The site to be bound on this DUF3990 domain-containing protein from Hahella sp. CCB-MM4 is chemically mixed. Lysines and arginines lie among hydrophobic side chains, across both helices and loops, so a binder has to bury nonpolar surface without stranding the charges beside it. The starting binder is a 70-residue, three-helix minibinder.

Target sequence: MVMPGPRVDVSYGGARQVSVVPNNADDFVTFYHGTSPEKASDIRLNGIDLSKSKPRNDFGDGFYMTTSRDDAIQSAKMVNLEQDVLEFRVPKSEFDNLNNLKFDSPNQEWADFVSFNKELDVPYLPPKEWALPKFDTVTGPLYRDLLPDGRIKNWVGRADQTSIHTDTAVDLFNRYLVQ

Starting binder sequence: MVTEDDIATASYDAFDEAFARLEERGFDPEVADEVAFEVGRSTAIARKAGRDPSVDELLEPVLAEVLRQR

In silico complex, binder last:
């Protein structure tokens, strides 16, 4: 079973206060980005550059990460002969203060969103006002959980991906890049 | 001129196509994922070398090799 990425839910997780549980101000959410050594060195020196986003990404133009280091490495191996992994260790309280969109499962809303962003030639509902840059981050299943005809696969995928889309999110993540 | 971003895009597209075709054929998702990964990787390697193979050219040889090793 692949554990989902950080679950930030405006209606559930981050907004719920459990009075008998201590404040988790020291808790972190750790994100990984796998890439080439050259691109990793550039990000360490110059920070994340959203203008370098690839076209037809699952959640639109952005910088994509996962909470699974193994998934980040594996993804980097597919497109790069050599790999490096960036680690962003973000305080949970600061991450929760971002405007986060989260798809808890590969449901129809997620499928429509991904189909739109990937420009698939399939029927889908028009995107609602949850399109970027309204959200700082989007978290959800990878496109690999969607069939080419827009149906949702039954296969449980890898850890969720998290994308960041705004200067606010970029500034936060750059501050917590582990050197 | 082919950029690293164009190569990565082609690799991801090849992965997605190969996975979908294998799942349509009834392969176990773990097998389909393993084969699709190697198709994507082969696409990236080929493009870096100035070649542009299709998924049609890569799928069956890669599938056969993966099945042979299992």

Nothing here is measured in a lab: the structures are predicted, and each effect is judged by how the model scores the interface. All mutations are in the binder, and each design is built on, and compared with, the best design so far.

Asp16Asn + Phe37His gives a poorer predicted binder. Before the change, Asp16 in helix 1 only grazes target Lys118 and Tyr143, while Phe37 in helix 2 lies against target Gln74, Lys77 and Met78. The model cannot place the variant with confidence, so there are no new contacts to read. A smaller, more polar ring may cover that patch less well, though the two mutations are not separated here. Neither is kept.

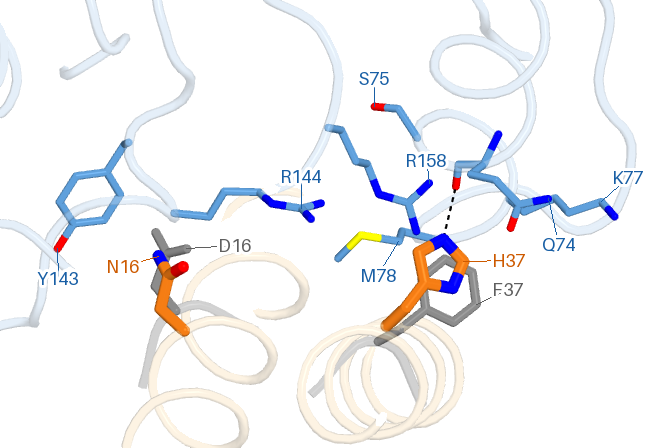
Phe37His and Asp16Asn near target Gln74, Lys77, Met78, Tyr143 and Arg144, with old side chains in gray, new ones in orange and target residues in blue. These views use one predicted model apiece and draw its polar contacts as dashes; a bond that most other predictions lack is treated as absent in the text.

With Phe37Trp + Ala44Glu, predicted affinity falls sharply. Tryptophan puts a larger ring where Phe37 meets target Met78, and glutamate puts a charge where Ala44, further along helix 2, touches the nonpolar target Val79. No reliable pose emerges. Either crowding or a poorly solvated carboxylate could be responsible, and the starting design stays.

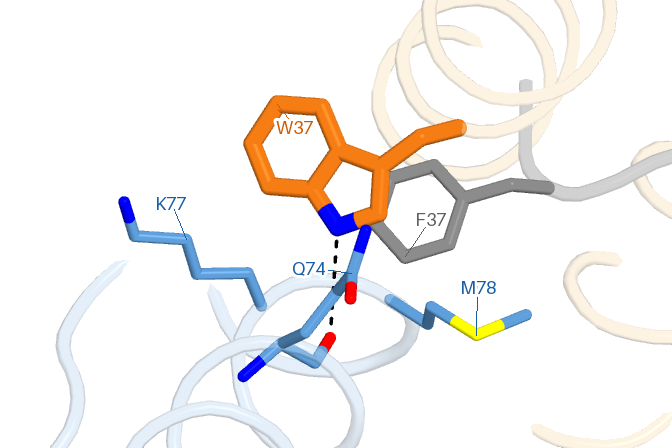
Phe37Trp beside target Gln74, Lys77 and Met78.

Glu4Gly + Asp16Asn leaves predicted affinity about level. Glycine removes a like-charge approach between Glu4 in helix 1 and target Glu38, but makes no steady contact of its own. Asn16 just brushes target Arg144. Unless the two effects cancel, Asp16Asn matters little in this background, which points to Phe37His as the likelier cause of the first design's loss. The pair is not carried forward.

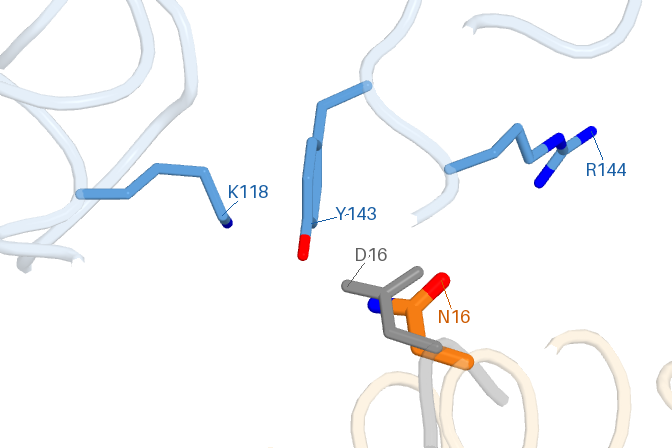
Asp16Asn with target Lys118, Tyr143 and Arg144.

Lys48Arg is more likely to bind, by the model. Lys48 in helix 2 hydrogen-bonds to the backbone of target Val79. Arginine retains that bond and also rests against target Leu81. Its longer side chain and flat guanidinium group plausibly let it donate a hydrogen bond and cover nonpolar surface at once. This becomes the best design so far.

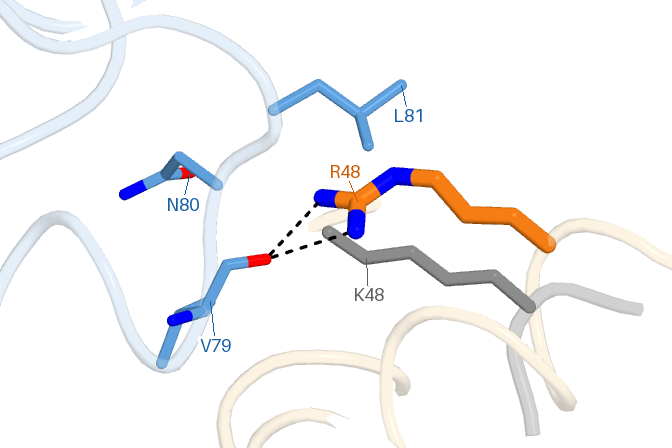
Lys48Arg alongside target Val79, Asn80 and Leu81.

Ala44Ile is expected to be a much weaker binder. Alanine's methyl group sits against target Val79, and with isoleucine there the model finds no convincing arrangement of the complex. Since this mutation adds bulk without charge, the likely trouble is a lack of room, which would also fit the earlier Ala44Glu variant. Ala44 stays.

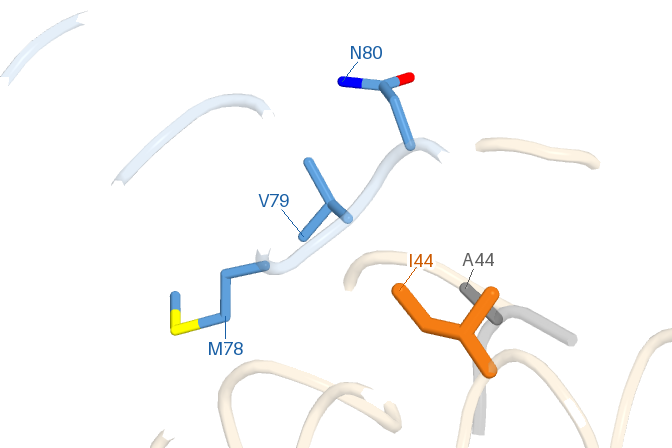
Ala44Ile next to target Met78, Val79 and Asn80.

Ala8Met + Arg41Trp is far inferior by the score. Ala8 in helix 1 has only a glancing contact with target Val79. Arg41 in helix 2 hydrogen-bonds to the backbone of target Lys77 and lies along Met78. The variant's pose is uncertain. Tryptophan may be unable to replace arginine's bond, or methionine may crowd Val79, and both are dropped.

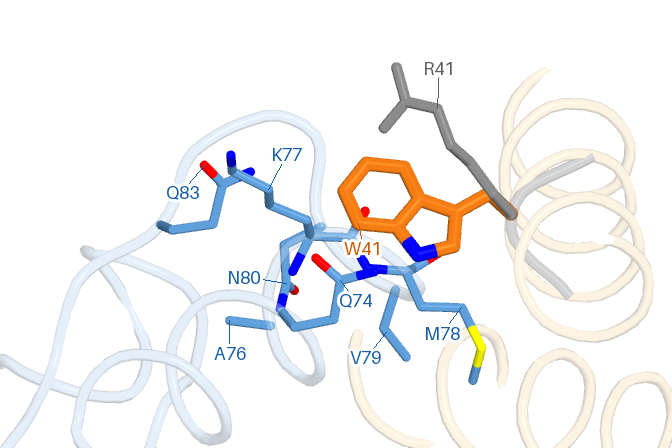
Arg41Trp, with the variant laid onto the earlier design's pose, near target Lys77, Met78, Val79 and Asn80.

Predicted affinity falls with Pro29Lys. In helix 2, the proline ring rests on target Trp155, whereas lysine gives up that contact and only skims target Val156. A flexible, positive side chain seems a poor substitute for a compact ring here, particularly with target Arg144 and Arg158 nearby. The Lys48Arg design remains the best so far.

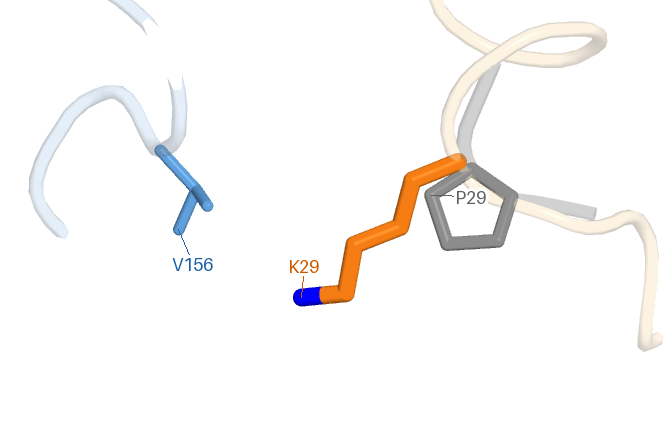
Pro29Lys and target Val156, with the old binder laid onto the new pose.

Ser11Ala + Tyr12Gln is less likely to bind, by the model. Position 11 in helix 1 lightly touches target Met78 and Val79 as either serine or alanine. Its neighbor changes more: Tyr12 covers target Lys54, Met78 and Val79 and hydrogen-bonds to Ser75, while Gln12 scarcely reaches Met78. Losing the aromatic ring is the more evident explanation, although it is not tested alone. The pair is set aside.

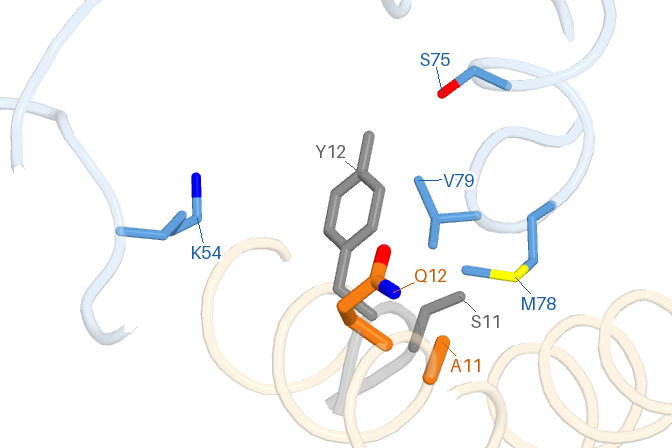
Tyr12Gln and Ser11Ala facing target Lys54, Ser75, Met78 and Val79.

For Glu23Gln + Pro29Tyr, predicted affinity rises. Position 23 in helix 1 trades contact with target Lys153 for Pro148. Tyr29 keeps the contact proline had with target Trp155 and extends to Arg144 and Arg158, as suits an aromatic ring able to lie against arginine side chains. Elsewhere, binder Thr9 now meets target Pro55, and binder Ala20 and Glu24 meet Pro148, suggesting that helix 1 settles closer. The gain belongs to the pair, and both are carried forward.

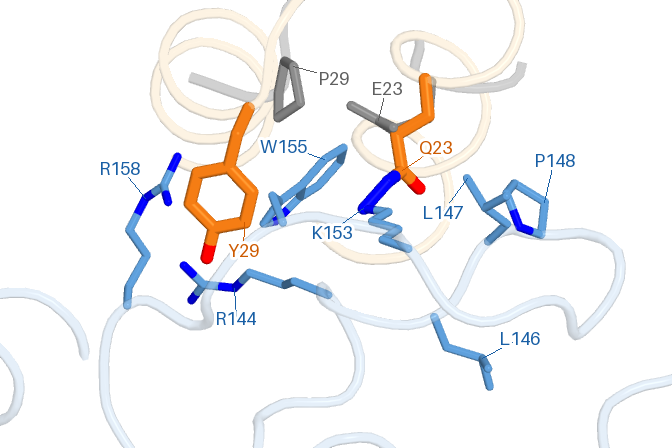
Pro29Tyr and Glu23Gln among target Arg144, Pro148, Lys153, Trp155 and Arg158.

Ser11Gln + Glu30Gln makes a much poorer predicted binder. The original contacts look minor: Ser11 is at the edge of target Met78 and Val79, and Glu30 in helix 2 grazes target Arg158. Yet the model no longer settles on a pose. Glutamine may be too large at 11, or neutralizing 30 may remove a useful attraction, but the contacts do not decide it. Neither mutation is retained.

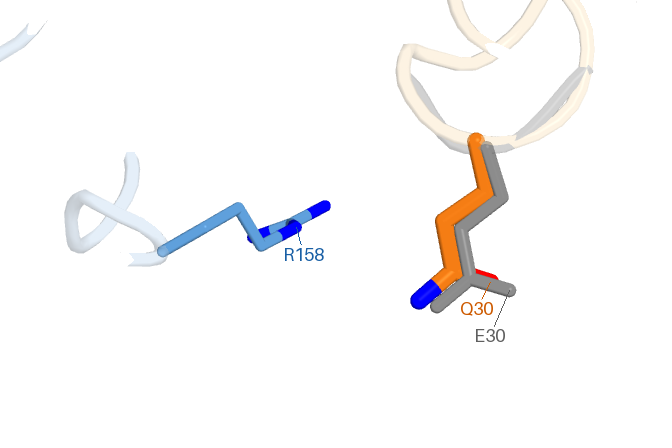
Glu30Gln near target Arg158, with the variant laid onto the earlier design's pose.

Phe19Gln + Asp33Trp is far less likely to bind, by the model. Both original residues engage target Arg144, Phe19 by packing from helix 1 and Asp33 by a salt bridge from helix 2. Gln19 hardly reaches that arginine, Trp33 lies on target Gln74 instead, and binder Thr9 loses target Pro55. Stripping Arg144 of both ring and countercharge probably explains the loss, with each mutation's share unknown. Both are discarded.

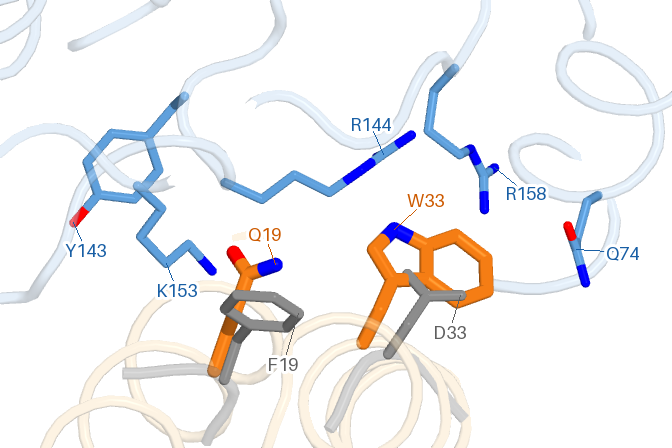
Asp33Trp and Phe19Gln with target Gln74, Tyr143, Arg144 and Arg158.

Predicted affinity drops steeply with Asp16Gln. In the best design so far, Asp16 forms a salt bridge with target Lys118 and sits against Tyr143. Glutamine keeps the packing but offers Lys118 only a neutral hydrogen bond, and the salt bridge from binder Asp13 to target Arg56 disappears too. Asp16Asn appeared tolerable when this position hardly touched the target, so the charge may matter only once the bridge has formed, or glutamine's extra length may be the problem. Asp16 stays.

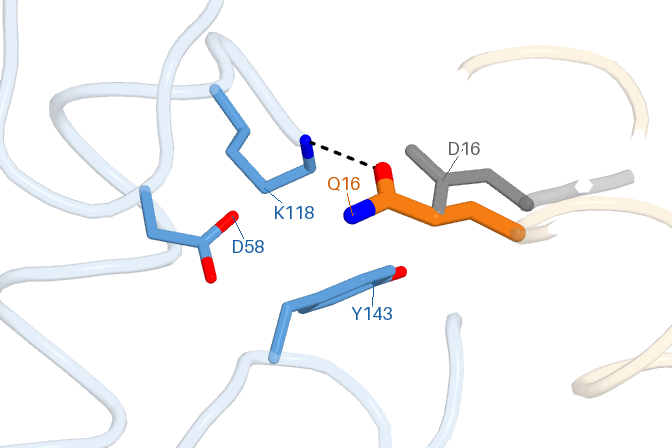
Asp16Gln near target Asp58, Lys118 and Tyr143.

Tyr29Gln + Arg48Tyr is expected to be a far weaker binder. It removes the ring lying against target Arg144, Trp155 and Arg158, along with the arginine that engages target Val79 and Leu81. No trustworthy pose remains. Disturbing both ends of the helix 2 contact surface could account for this, but neither mutation can be singled out, and Tyr29 and Arg48 are kept.

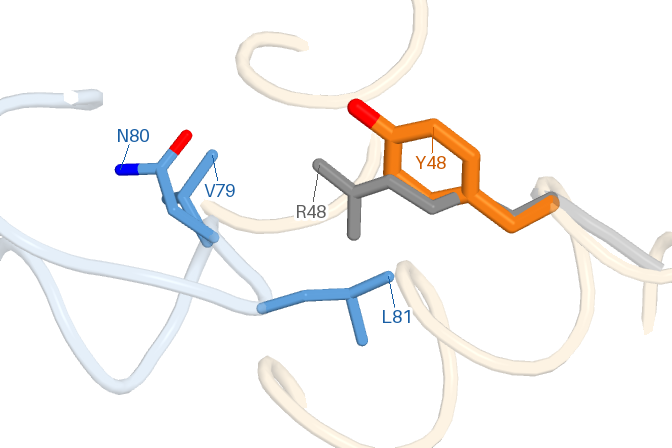
Arg48Tyr by target Val79, Asn80 and Leu81, with the variant laid onto the earlier design's pose.

Ile45Arg + Gln69Arg is superior by the score. Ile45 in helix 2 has no lasting contact with the target, whereas Arg45 hydrogen-bonds to the backbone of target Asn80 and lies against Leu81, much as Arg48 does along the same loop. Position 69 in helix 3 makes no steady contact before or after. Arg45 is therefore the likelier source of the gain, though it is not isolated. Both mutations enter the best design so far.

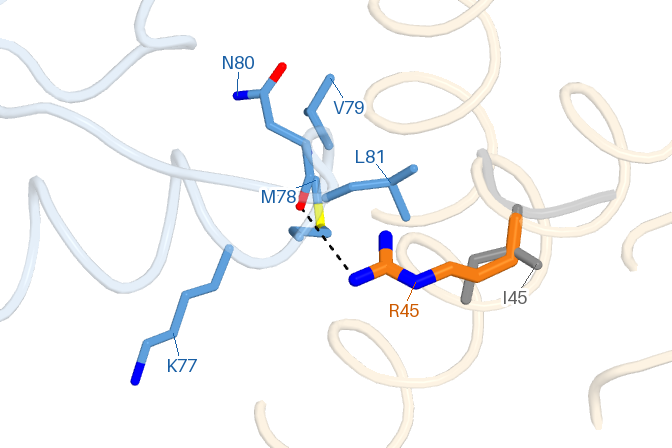
Ile45Arg with target Met78, Val79, Asn80 and Leu81.

Ser11Gly gives a markedly poorer predicted binder. Glycine touches target Met78 and Val79 as faintly as serine does. Binder Ala8 gains packing on Val79, while binder Arg45 loses Leu81. These small shifts do not explain so large a fall. Glycine's flexibility may loosen helix 1, but that is conjecture. Ser11 is retained.

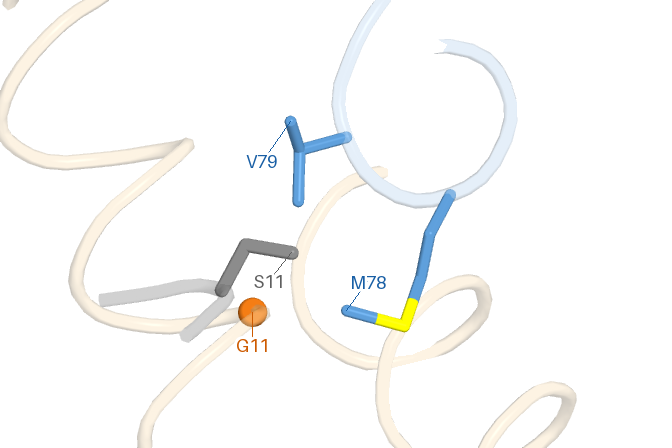
Ser11Gly beside target Met78 and Val79.

The best design overall carries Glu23Gln + Pro29Tyr + Ile45Arg + Lys48Arg + Gln69Arg. It is expected to be a much stronger binder than the start, and the model is confident in its interface.

Final binder sequence: MVTEDDIATASYDAFDEAFARLQERGFDYEVADEVAFEVGRSTARARRAGRDPSVDELLEPVLAEVLRRR

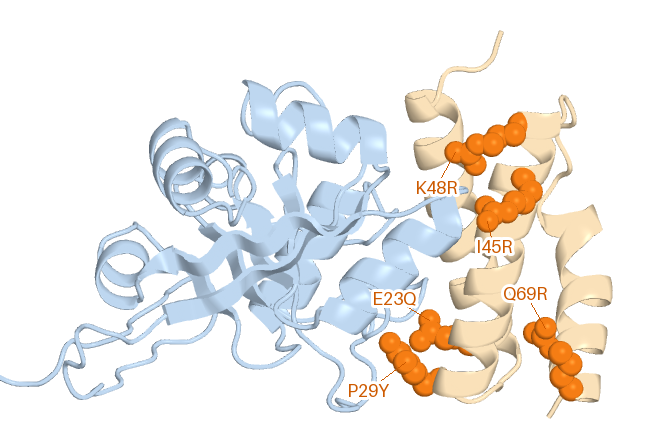
The whole final complex, with the target in pale blue, the binder in pale orange and side chains that differ from the start as orange spheres.

For this target, the predictions favor an interface built from helices 1 and 2, with binder Tyr12, Phe15 and Phe37 gathered around target Met78 and a small Ala44 against Val79. Arginines at binder positions 45 and 48 suit the adjoining stretch, bonding to the backbone of target Asn80 and Val79 while covering Leu81, and Arg41 adds packing on Met78. Around target Arg144, the favored arrangement is aromatic rings at binder 19 and 29, a carboxylate at 33, and Gln23, which in the final model hydrogen-bonds to that arginine's backbone. Acidic residues answer the other positive charges: binder Asp5 pairs with target Lys39, Asp13 with Arg56, Asp16 with Lys118 and Glu30 with Arg158.

Single mutations argue, by the model, against isoleucine at 44, lysine at 29, glutamine at 16 and glycine at 11. Evidence from paired mutations is less direct, but it favors leaving the aromatic residues at 12, 19 and 37, the acids at 30 and 33, and Arg41 as they are.